Mutating an antibody Fv against the chaperone NapD

Target, NapD from Gammaproteobacteria: MNICGILVHAKPTSFDAVRERLLSVDGIEIHGMSDEGRVVITLEEDDEDAMSDALHKVQTLEGVISASMIYHHNEDEV

Starting Fv, with each chain numbered sequentially: VH: QVQLQESGPGLVKPSQTLSLTCSFSGFSLSSSIGSTGWIRQPSGKGLEWLAHITRRGKTSYNPSLKSRLTISKDTSKNQVSLKITSVTAADTAVYFCARISTKFGVLDSWGQGTLVTVSS VL: DIQMTQSTSSLSASVGDRVTITCRASQSINGTLNWYQQKPGKAVKLLIYWTLALQSGVPSRFSGSGSGTDYTLTISSLQQEDFATYFCQQNSGGVFTFGQGTKLEIK

Modelled complex:
Amino acid sequence: MNICGILVHAKPTSFDAVRERLLSVDGIEIHGMSDEGRVVITLEEDDEDAMSDALHKVQTLEGVISASMIYHHNEDEV
Amino acid sequence: QVQLQESGPGLVKPSQTLSLTCSFSGFSLSSSIGSTGWIRQPSGKGLEWLAHITRRGKTSYNPSLKSRLTISKDTSKNQVSLKITSVTAADTAVYFCARISTKFGVLDSWGQGTLVTVSS
Amino acid sequence: DIQMTQSTSSLSASVGDRVTITCRASQSINGTLNWYQQKPGKAVKLLIYWTLALQSGVPSRFSGSGSGTDYTLTISSLQQEDFATYFCQQNSGGVFTFGQGTKLEIK
């Protein structure tokens, strides 16, 4: 099991739509949102390949300007 | 729900070893220790991270103090300990233990702190 | 090592004021910037993690923002219980580094 913390930057005018798109991705939880279009999420996946795919999906969602990993926890370190 | 309590000697003489203990209590998972860190604060000054130990026992130390620090845990007693060797007046501070969240990697629960004074 | 600087060591304000506390990193960090509240004789409390996420039980008047090297904590309408010292902290690369603190005092 892998957990990533991800900081998403979205256009403020698309924010509600981006929120809904983010919530449609399996394994995502939203932990905070700002008026400036910043969203903090966690992404939980079974392995590194699934994590890579999901992160790429988030980065390519319509309305997302950028998404970068800010925290990574690997099950082997627990 | 998790509660942390520091225990320390109060007063230590220079050149001695300072020993601190962090005891855990709380929630239904209280028999296992999560990742635990030690932070100190000299009077009127900022916070300084000292060390942390993960659930599996991996240790990390502040590089500037590493040679004098030892962090360890005793899962049977639900405790994490810190030793600081060769103390000086510069080690006078309030010492805190804190839990490091596994999910977020942040110091999400802190003890109340215990004052240690190094005085000759 | 990344150093965290809170340029204001003390700030005076009145109940109801909007307060902003700033924190600067010596180099760009990836948003792993957290805010803590400290009151005398009490355990330090986590307020904000990852720049903007509110810890459970923290009032919505607290908010965080920033990117790169510049970060802020904002209290939208100061309450009596908010007089405390506030610390920023980063943990990029497994090293925890705190700012010097900003003491918020009643005017």

None of these antibodies has been made or assayed, so all structures and binding effects are predictions.

1. Heavy K103 forms salt bridges with target E29 and E44 and rests against I3, while heavy G105 grazes target Y71. Is heavy K103F/G105N a predicted binding upgrade over the starting design? Result: No, it is a large downgrade, and the starting design remains the current lead. The complex cannot be modelled with confidence. Losing the charge pairing may contribute, but the two mutations are not separated here.

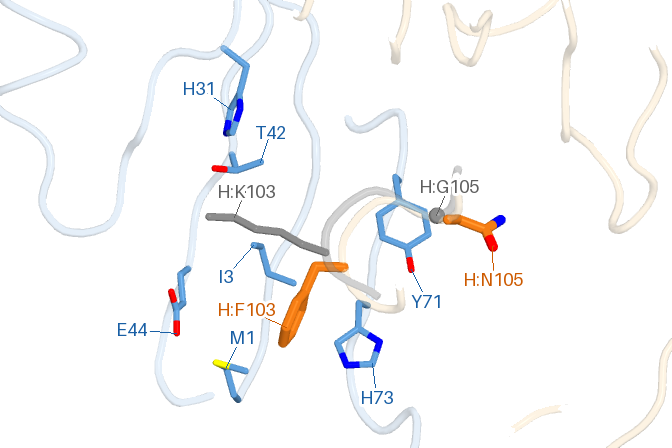
Heavy K103F/G105N, with old side chains in gray, new ones in orange and target residues, including I3, E44 and Y71, in blue. The close-ups each come from a single predicted structure, whose polar contacts are dashed; the text counts only contacts that most of the models share.

2. Light Y49, a framework residue, brushes target H31. What is the expected binding outcome of light Y49R? Result: Probably greatly diminished binding. No reliable binding geometry emerges. The faint original contact does little to explain this, though an aromatic ring may suit the site better than a flexible, charged side chain.

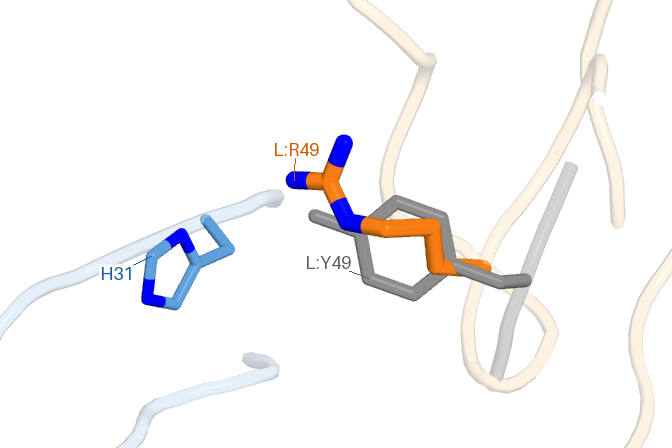
Light Y49R beside target H31.

3. Light L52, in CDR-L2, lies against target G32, M33, R38 and V40. How would light L52Y change engagement with the target? Result: It is predicted to weaken engagement. Tyrosine keeps target R38 and V40 but trades G32 and M33 for L7 and S34, and light A53 gains contact with target V40. With the rest of this design unchanged, the larger ring may shift how the loop sits.

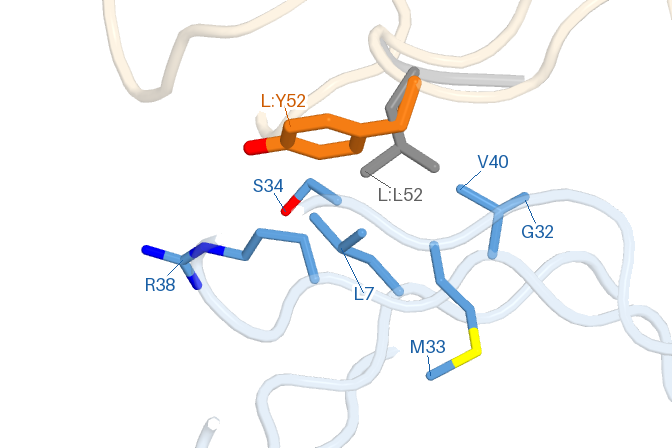
Light L52Y among target L7, G32, M33, S34, R38 and V40.

4. Light W50, also in CDR-L2, covers target strand residues G5, V40, T42, I70 and Y71. Is light W50S a predicted binding upgrade over the current lead? Result: No, it is a steep downgrade. The antibody's placement becomes uncertain. Target G5 has no side chain and probably leaves a hollow that tryptophan can fill but serine cannot.

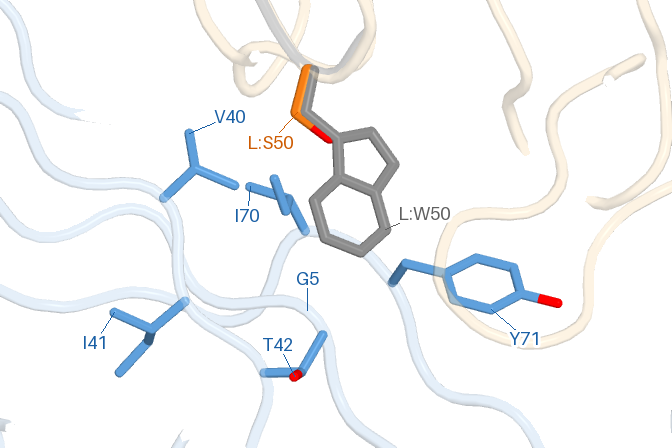
Light W50S with target G5, V40, T42, I70 and Y71.

5. Heavy S101, in CDR-H3, has only marginal contact with target Y71. What is the expected binding outcome of heavy S101T? Result: Probably diminished binding. There is no dependable model of the complex, so contacts cannot explain the loss. The added methyl group might crowd the loop.

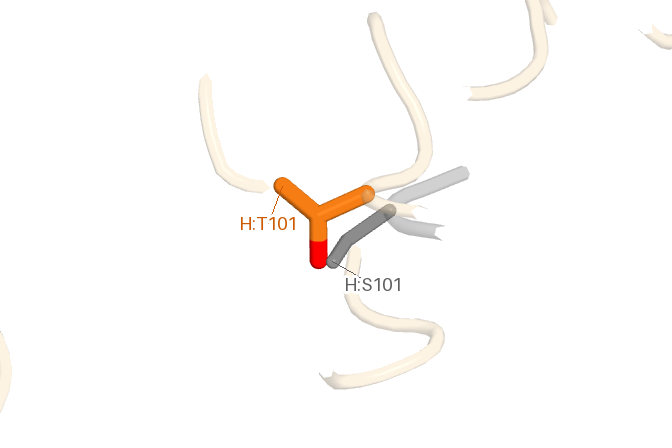
Heavy S101T, with no target residue close enough to draw.

6. Light L54, in CDR-L2, just reaches target H31. How would light L54E change engagement with the target? Result: It leaves predicted engagement about the same and is not kept. Glutamate meets target H31 just as faintly, which suggests that this side chain contributes little. Heavy R56 gains packing and a hydrogen bond to the backbone at target D76, without evident benefit.

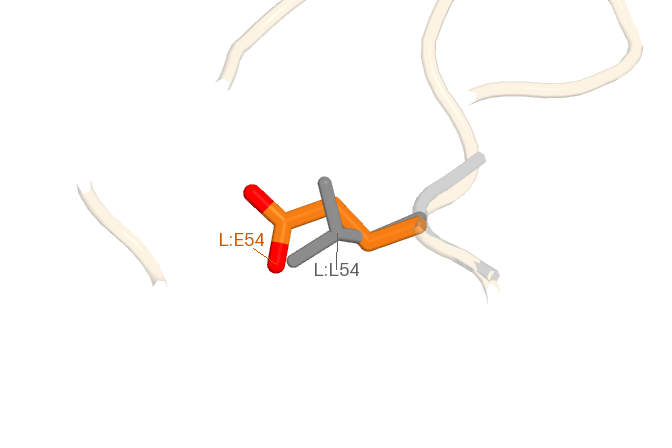
Light L54E, with no target residue near enough to show.

7. Heavy T102, in CDR-H3, makes a backbone hydrogen bond to target Y71 and leans on H73. Is heavy T102E a predicted binding upgrade over the current lead? Result: Yes, it is an upgrade, and the mutation is carried forward. Glutamate preserves both interactions, and light Y49 settles against target H31. A carboxylate may suit the neighboring target H73, although the unchanged contacts at this position leave the cause open.

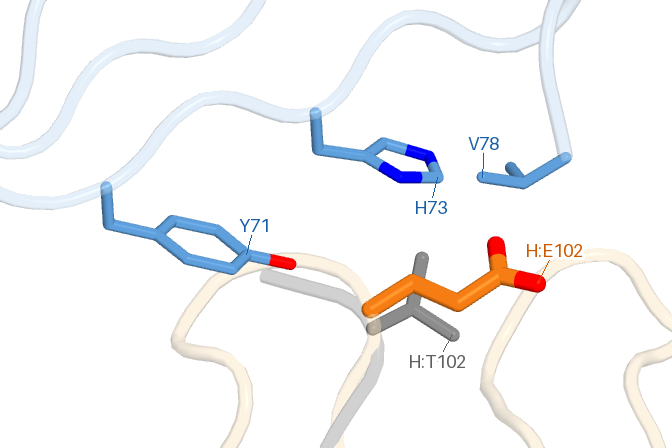
Heavy T102E near target Y71, H73 and V78.

8. In the current lead, light L52 contacts target G32, M33 and V40. What is the expected binding outcome of light L52F? Result: Probably sharply diminished binding. The model finds no convincing bound arrangement. As with tyrosine, the ring may be hard to accommodate while the rest of the interface stays as it is.

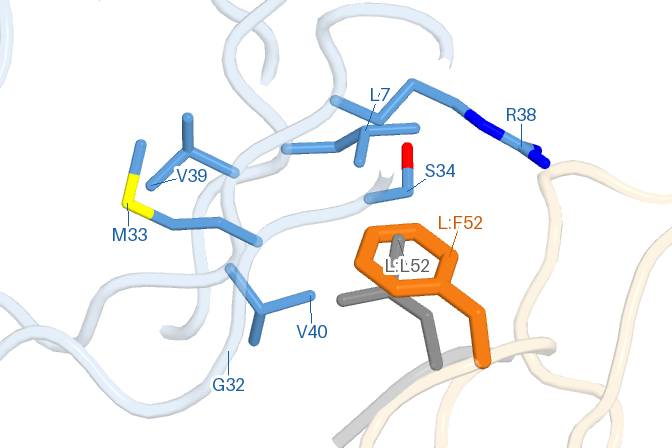
Light L52F with nearby target residues, including L7, G32, M33 and V40.

9. Heavy G105, in CDR-H3, only skims target Y71. How would heavy G105M change engagement with the target? Result: It is predicted to weaken engagement greatly. Methionine presses against target Y71, heavy T54 reaches target V78, and heavy R56 contacts target D76 and hydrogen-bonds to its backbone. These gains do not explain the decline. The loop may need glycine's small size or flexibility, which would also fit design 1.

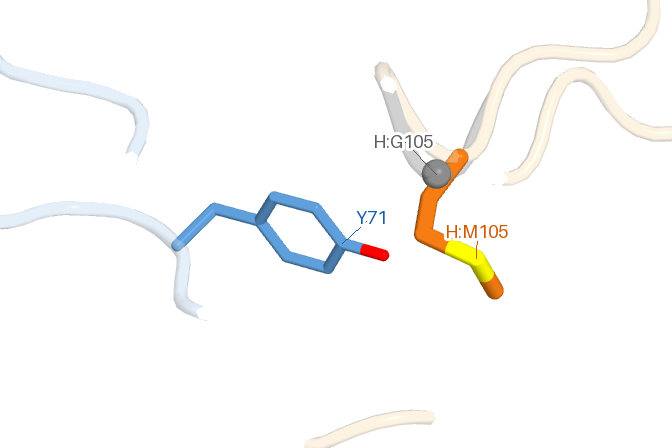
Heavy G105M beside target Y71.

10. Heavy S32, in CDR-H1, has no lasting target contact, whereas light W50 still spans target G5, V40, T42, I70 and Y71. Is heavy S32R/light W50S a predicted binding upgrade over the current lead? Result: No, it is a large downgrade. No trustworthy placement is found. Given design 4, losing the tryptophan is probably enough to account for this, and the arginine's own effect is unknown.

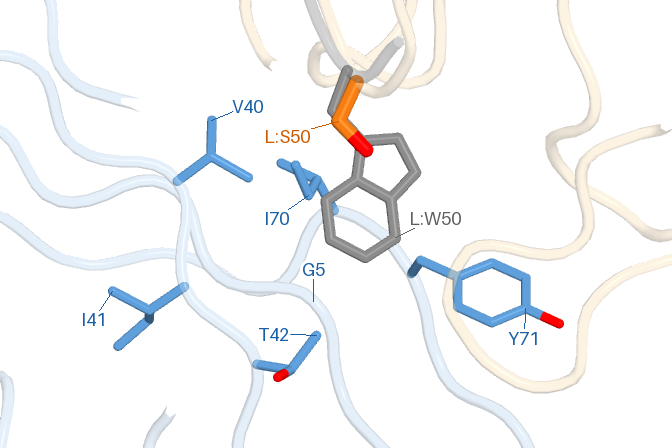
Light W50S and surrounding target residues, including G5, V40, I70 and Y71.

11. Heavy F104, in CDR-H3, sits against target H31 and T42, and light L52 against target G32, M33 and V40. What is the expected binding outcome of heavy F104I/light L52F? Result: Probably improved binding, and both mutations join heavy T102E in the current lead. Heavy I104 only grazes target H31, T42 and Y71. Light F52 keeps the leucine's contacts and adds target L7, S34, R38 and V39, while light N30 gains a hydrogen bond to the backbone of target I70. Because light L52F alone does so poorly in design 8, the smaller heavy residue may let the antibody settle in a way that makes room for the ring. Heavy F104I is not tried alone.

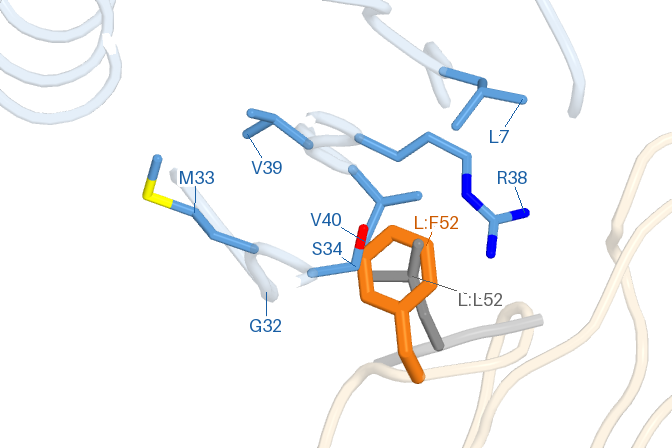
Light L52F amid target L7, G32, M33, S34, R38, V39 and V40.

12. Heavy G57, in CDR-H2, makes no consistent contact with NapD. How would heavy G57I change engagement with the target? Result: It leaves modelled engagement essentially unchanged and is not adopted. Isoleucine finds no steady partner either, probably because the position lies outside the binding surface.

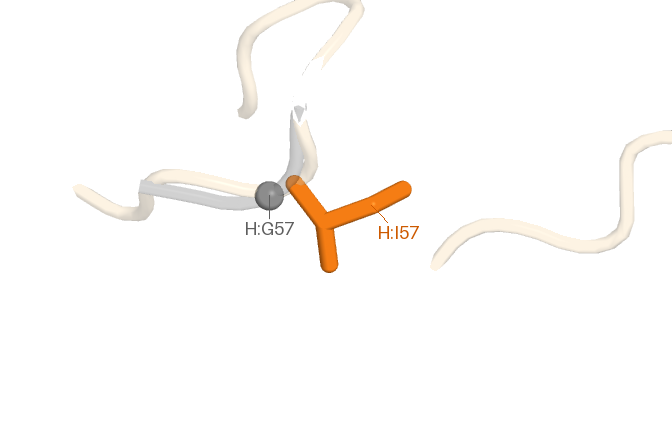
Heavy G57I, with no target residue within drawing range.

13. Heavy K103, in CDR-H3, still forms salt bridges with target E29 and E44. Is heavy K103A a predicted binding upgrade over the current lead? Result: No, it is a downgrade. Alanine loses the salt bridges and only brushes target I3, T42 and Y71. This acidic patch appears to favor a long, positively charged side chain, consistent with design 1.

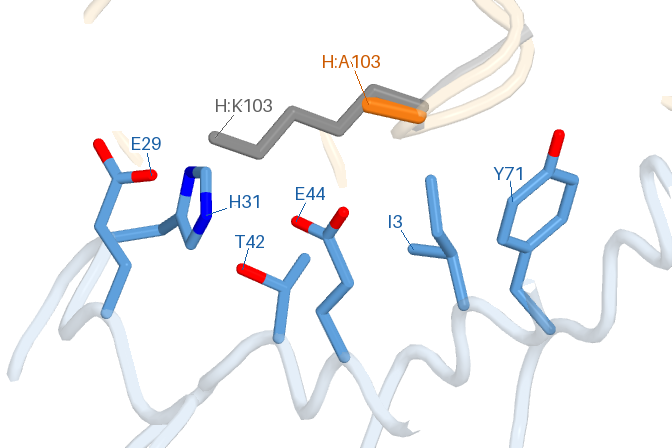
Heavy K103A with target I3, E29, T42, E44 and Y71.

14. Heavy E102 makes a backbone hydrogen bond to target Y71 and now both rests against and hydrogen-bonds to target H73. Light Y49 likewise combines packing and a hydrogen bond at target H31. What is the expected binding outcome of heavy E102T/light Y49T? Result: Probably much diminished binding. The bound orientation is no longer well defined. Threonine may be too short to hydrogen-bond to either histidine. Designs 2 and 7 suggest that both positions matter, but their shares of this loss are unknown.

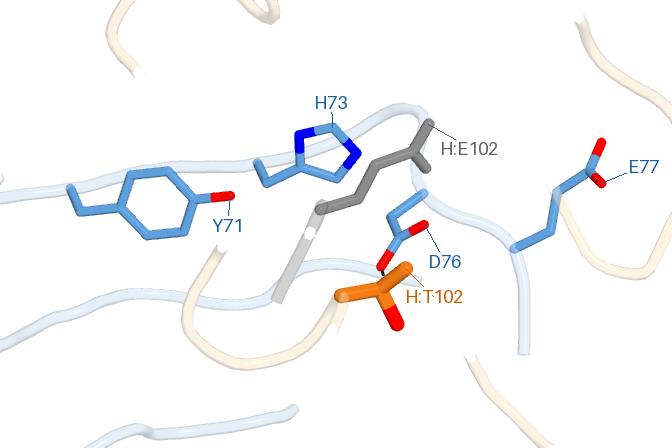
Heavy E102T near target Y71, H73, D76 and E77.

15. Light G31, in CDR-L1, has no stable contact with NapD. How would light G31A change engagement with the target? Result: It is predicted to strengthen engagement and is added to the current lead. Alanine just reaches target L7, while light N30 loses its hydrogen bond to the backbone of target I70. These changes hardly explain the gain, though the methyl group may fill a small gap or steady the loop.

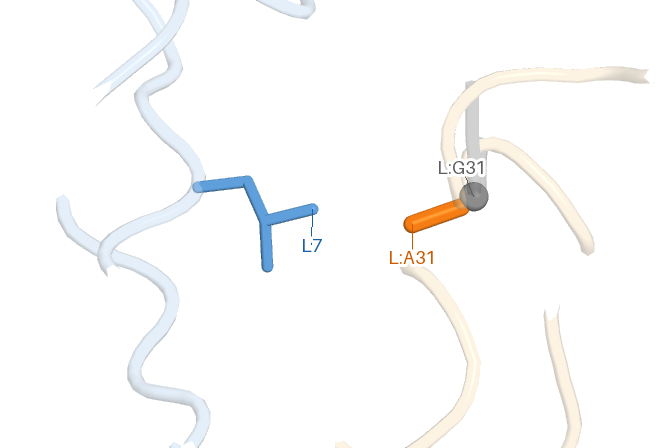
Light G31A beside target L7.

16. Light W50 continues to cover target G5, V40, T42, I70 and Y71. Is light W50M a predicted binding upgrade over the current lead? Result: No, it is a large downgrade. Methionine holds target V40 and I70 but gives up G5, T42 and Y71, and heavy R56 loses contact with target V78. Together with the serine designs, this suggests that the site needs a broad, flat ring as well as hydrophobic character.

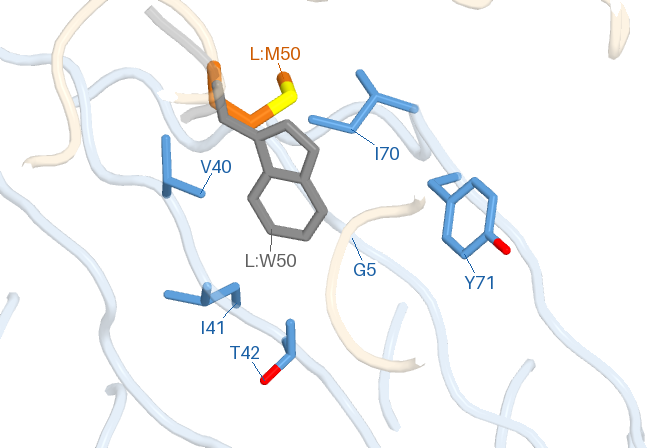
Light W50M with target G5, V40, T42, I70 and Y71.

The best design overall is design 15, which carries heavy T102E/F104I and light G31A/L52F. It is predicted to bind far better than the starting Fv, and its interface is modelled with confidence.

Final Fv: VH: QVQLQESGPGLVKPSQTLSLTCSFSGFSLSSSIGSTGWIRQPSGKGLEWLAHITRRGKTSYNPSLKSRLTISKDTSKNQVSLKITSVTAADTAVYFCARISEKIGVLDSWGQGTLVTVSS VL: DIQMTQSTSSLSASVGDRVTITCRASQSINATLNWYQQKPGKAVKLLIYWTFALQSGVPSRFSGSGSGTDYTLTISSLQQEDFATYFCQQNSGGVFTFGQGTKLEIK

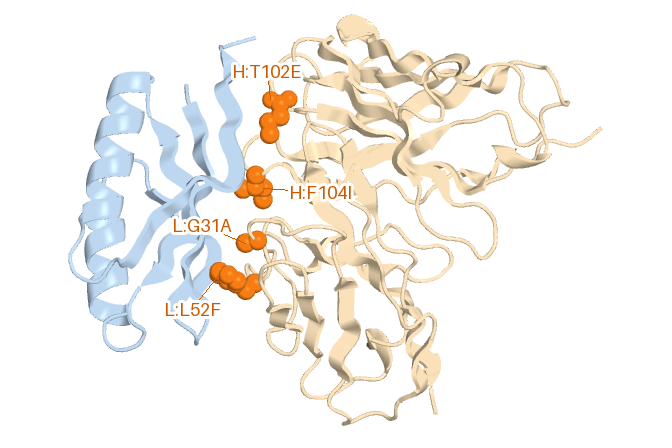
The final complex, with the target in pale blue, the binder in pale orange and side chains that differ from the start as orange spheres.

The predictions favor a binder that lays aromatic side chains across NapD's strands. Light W50 covers the patch around target G5, V40 and I70, and light Y49 pairs with target H31. Light F52 spreads over target L7, G32 to S34 and R38 to V40, but is favored only alongside the smaller isoleucine at heavy 104.

In CDR-H3, they favor glutamate at heavy 102, with its backbone bond to target Y71 and a hydrogen bond to H73. They also favor lysine at heavy 103, which in the final model pairs with target E29 and lies against I3. Alanine is preferred to glycine at light 31, between light N30 and T32, which both contact target I70. Heavy R56 against target E75 and V78, light A53 against target H31, and a backbone hydrogen bond from light G66 to target R38 complete the modelled interface, though none of these is mutated.

The predictions disfavor shrinking light W50, replacing light Y49, removing the charge of heavy K103, enlarging heavy S101 or G105, and putting a ring at light 52 while heavy F104 remains. The mutations tried at light 54 and heavy 57 make little difference, and added contacts alone do not guarantee better predicted binding.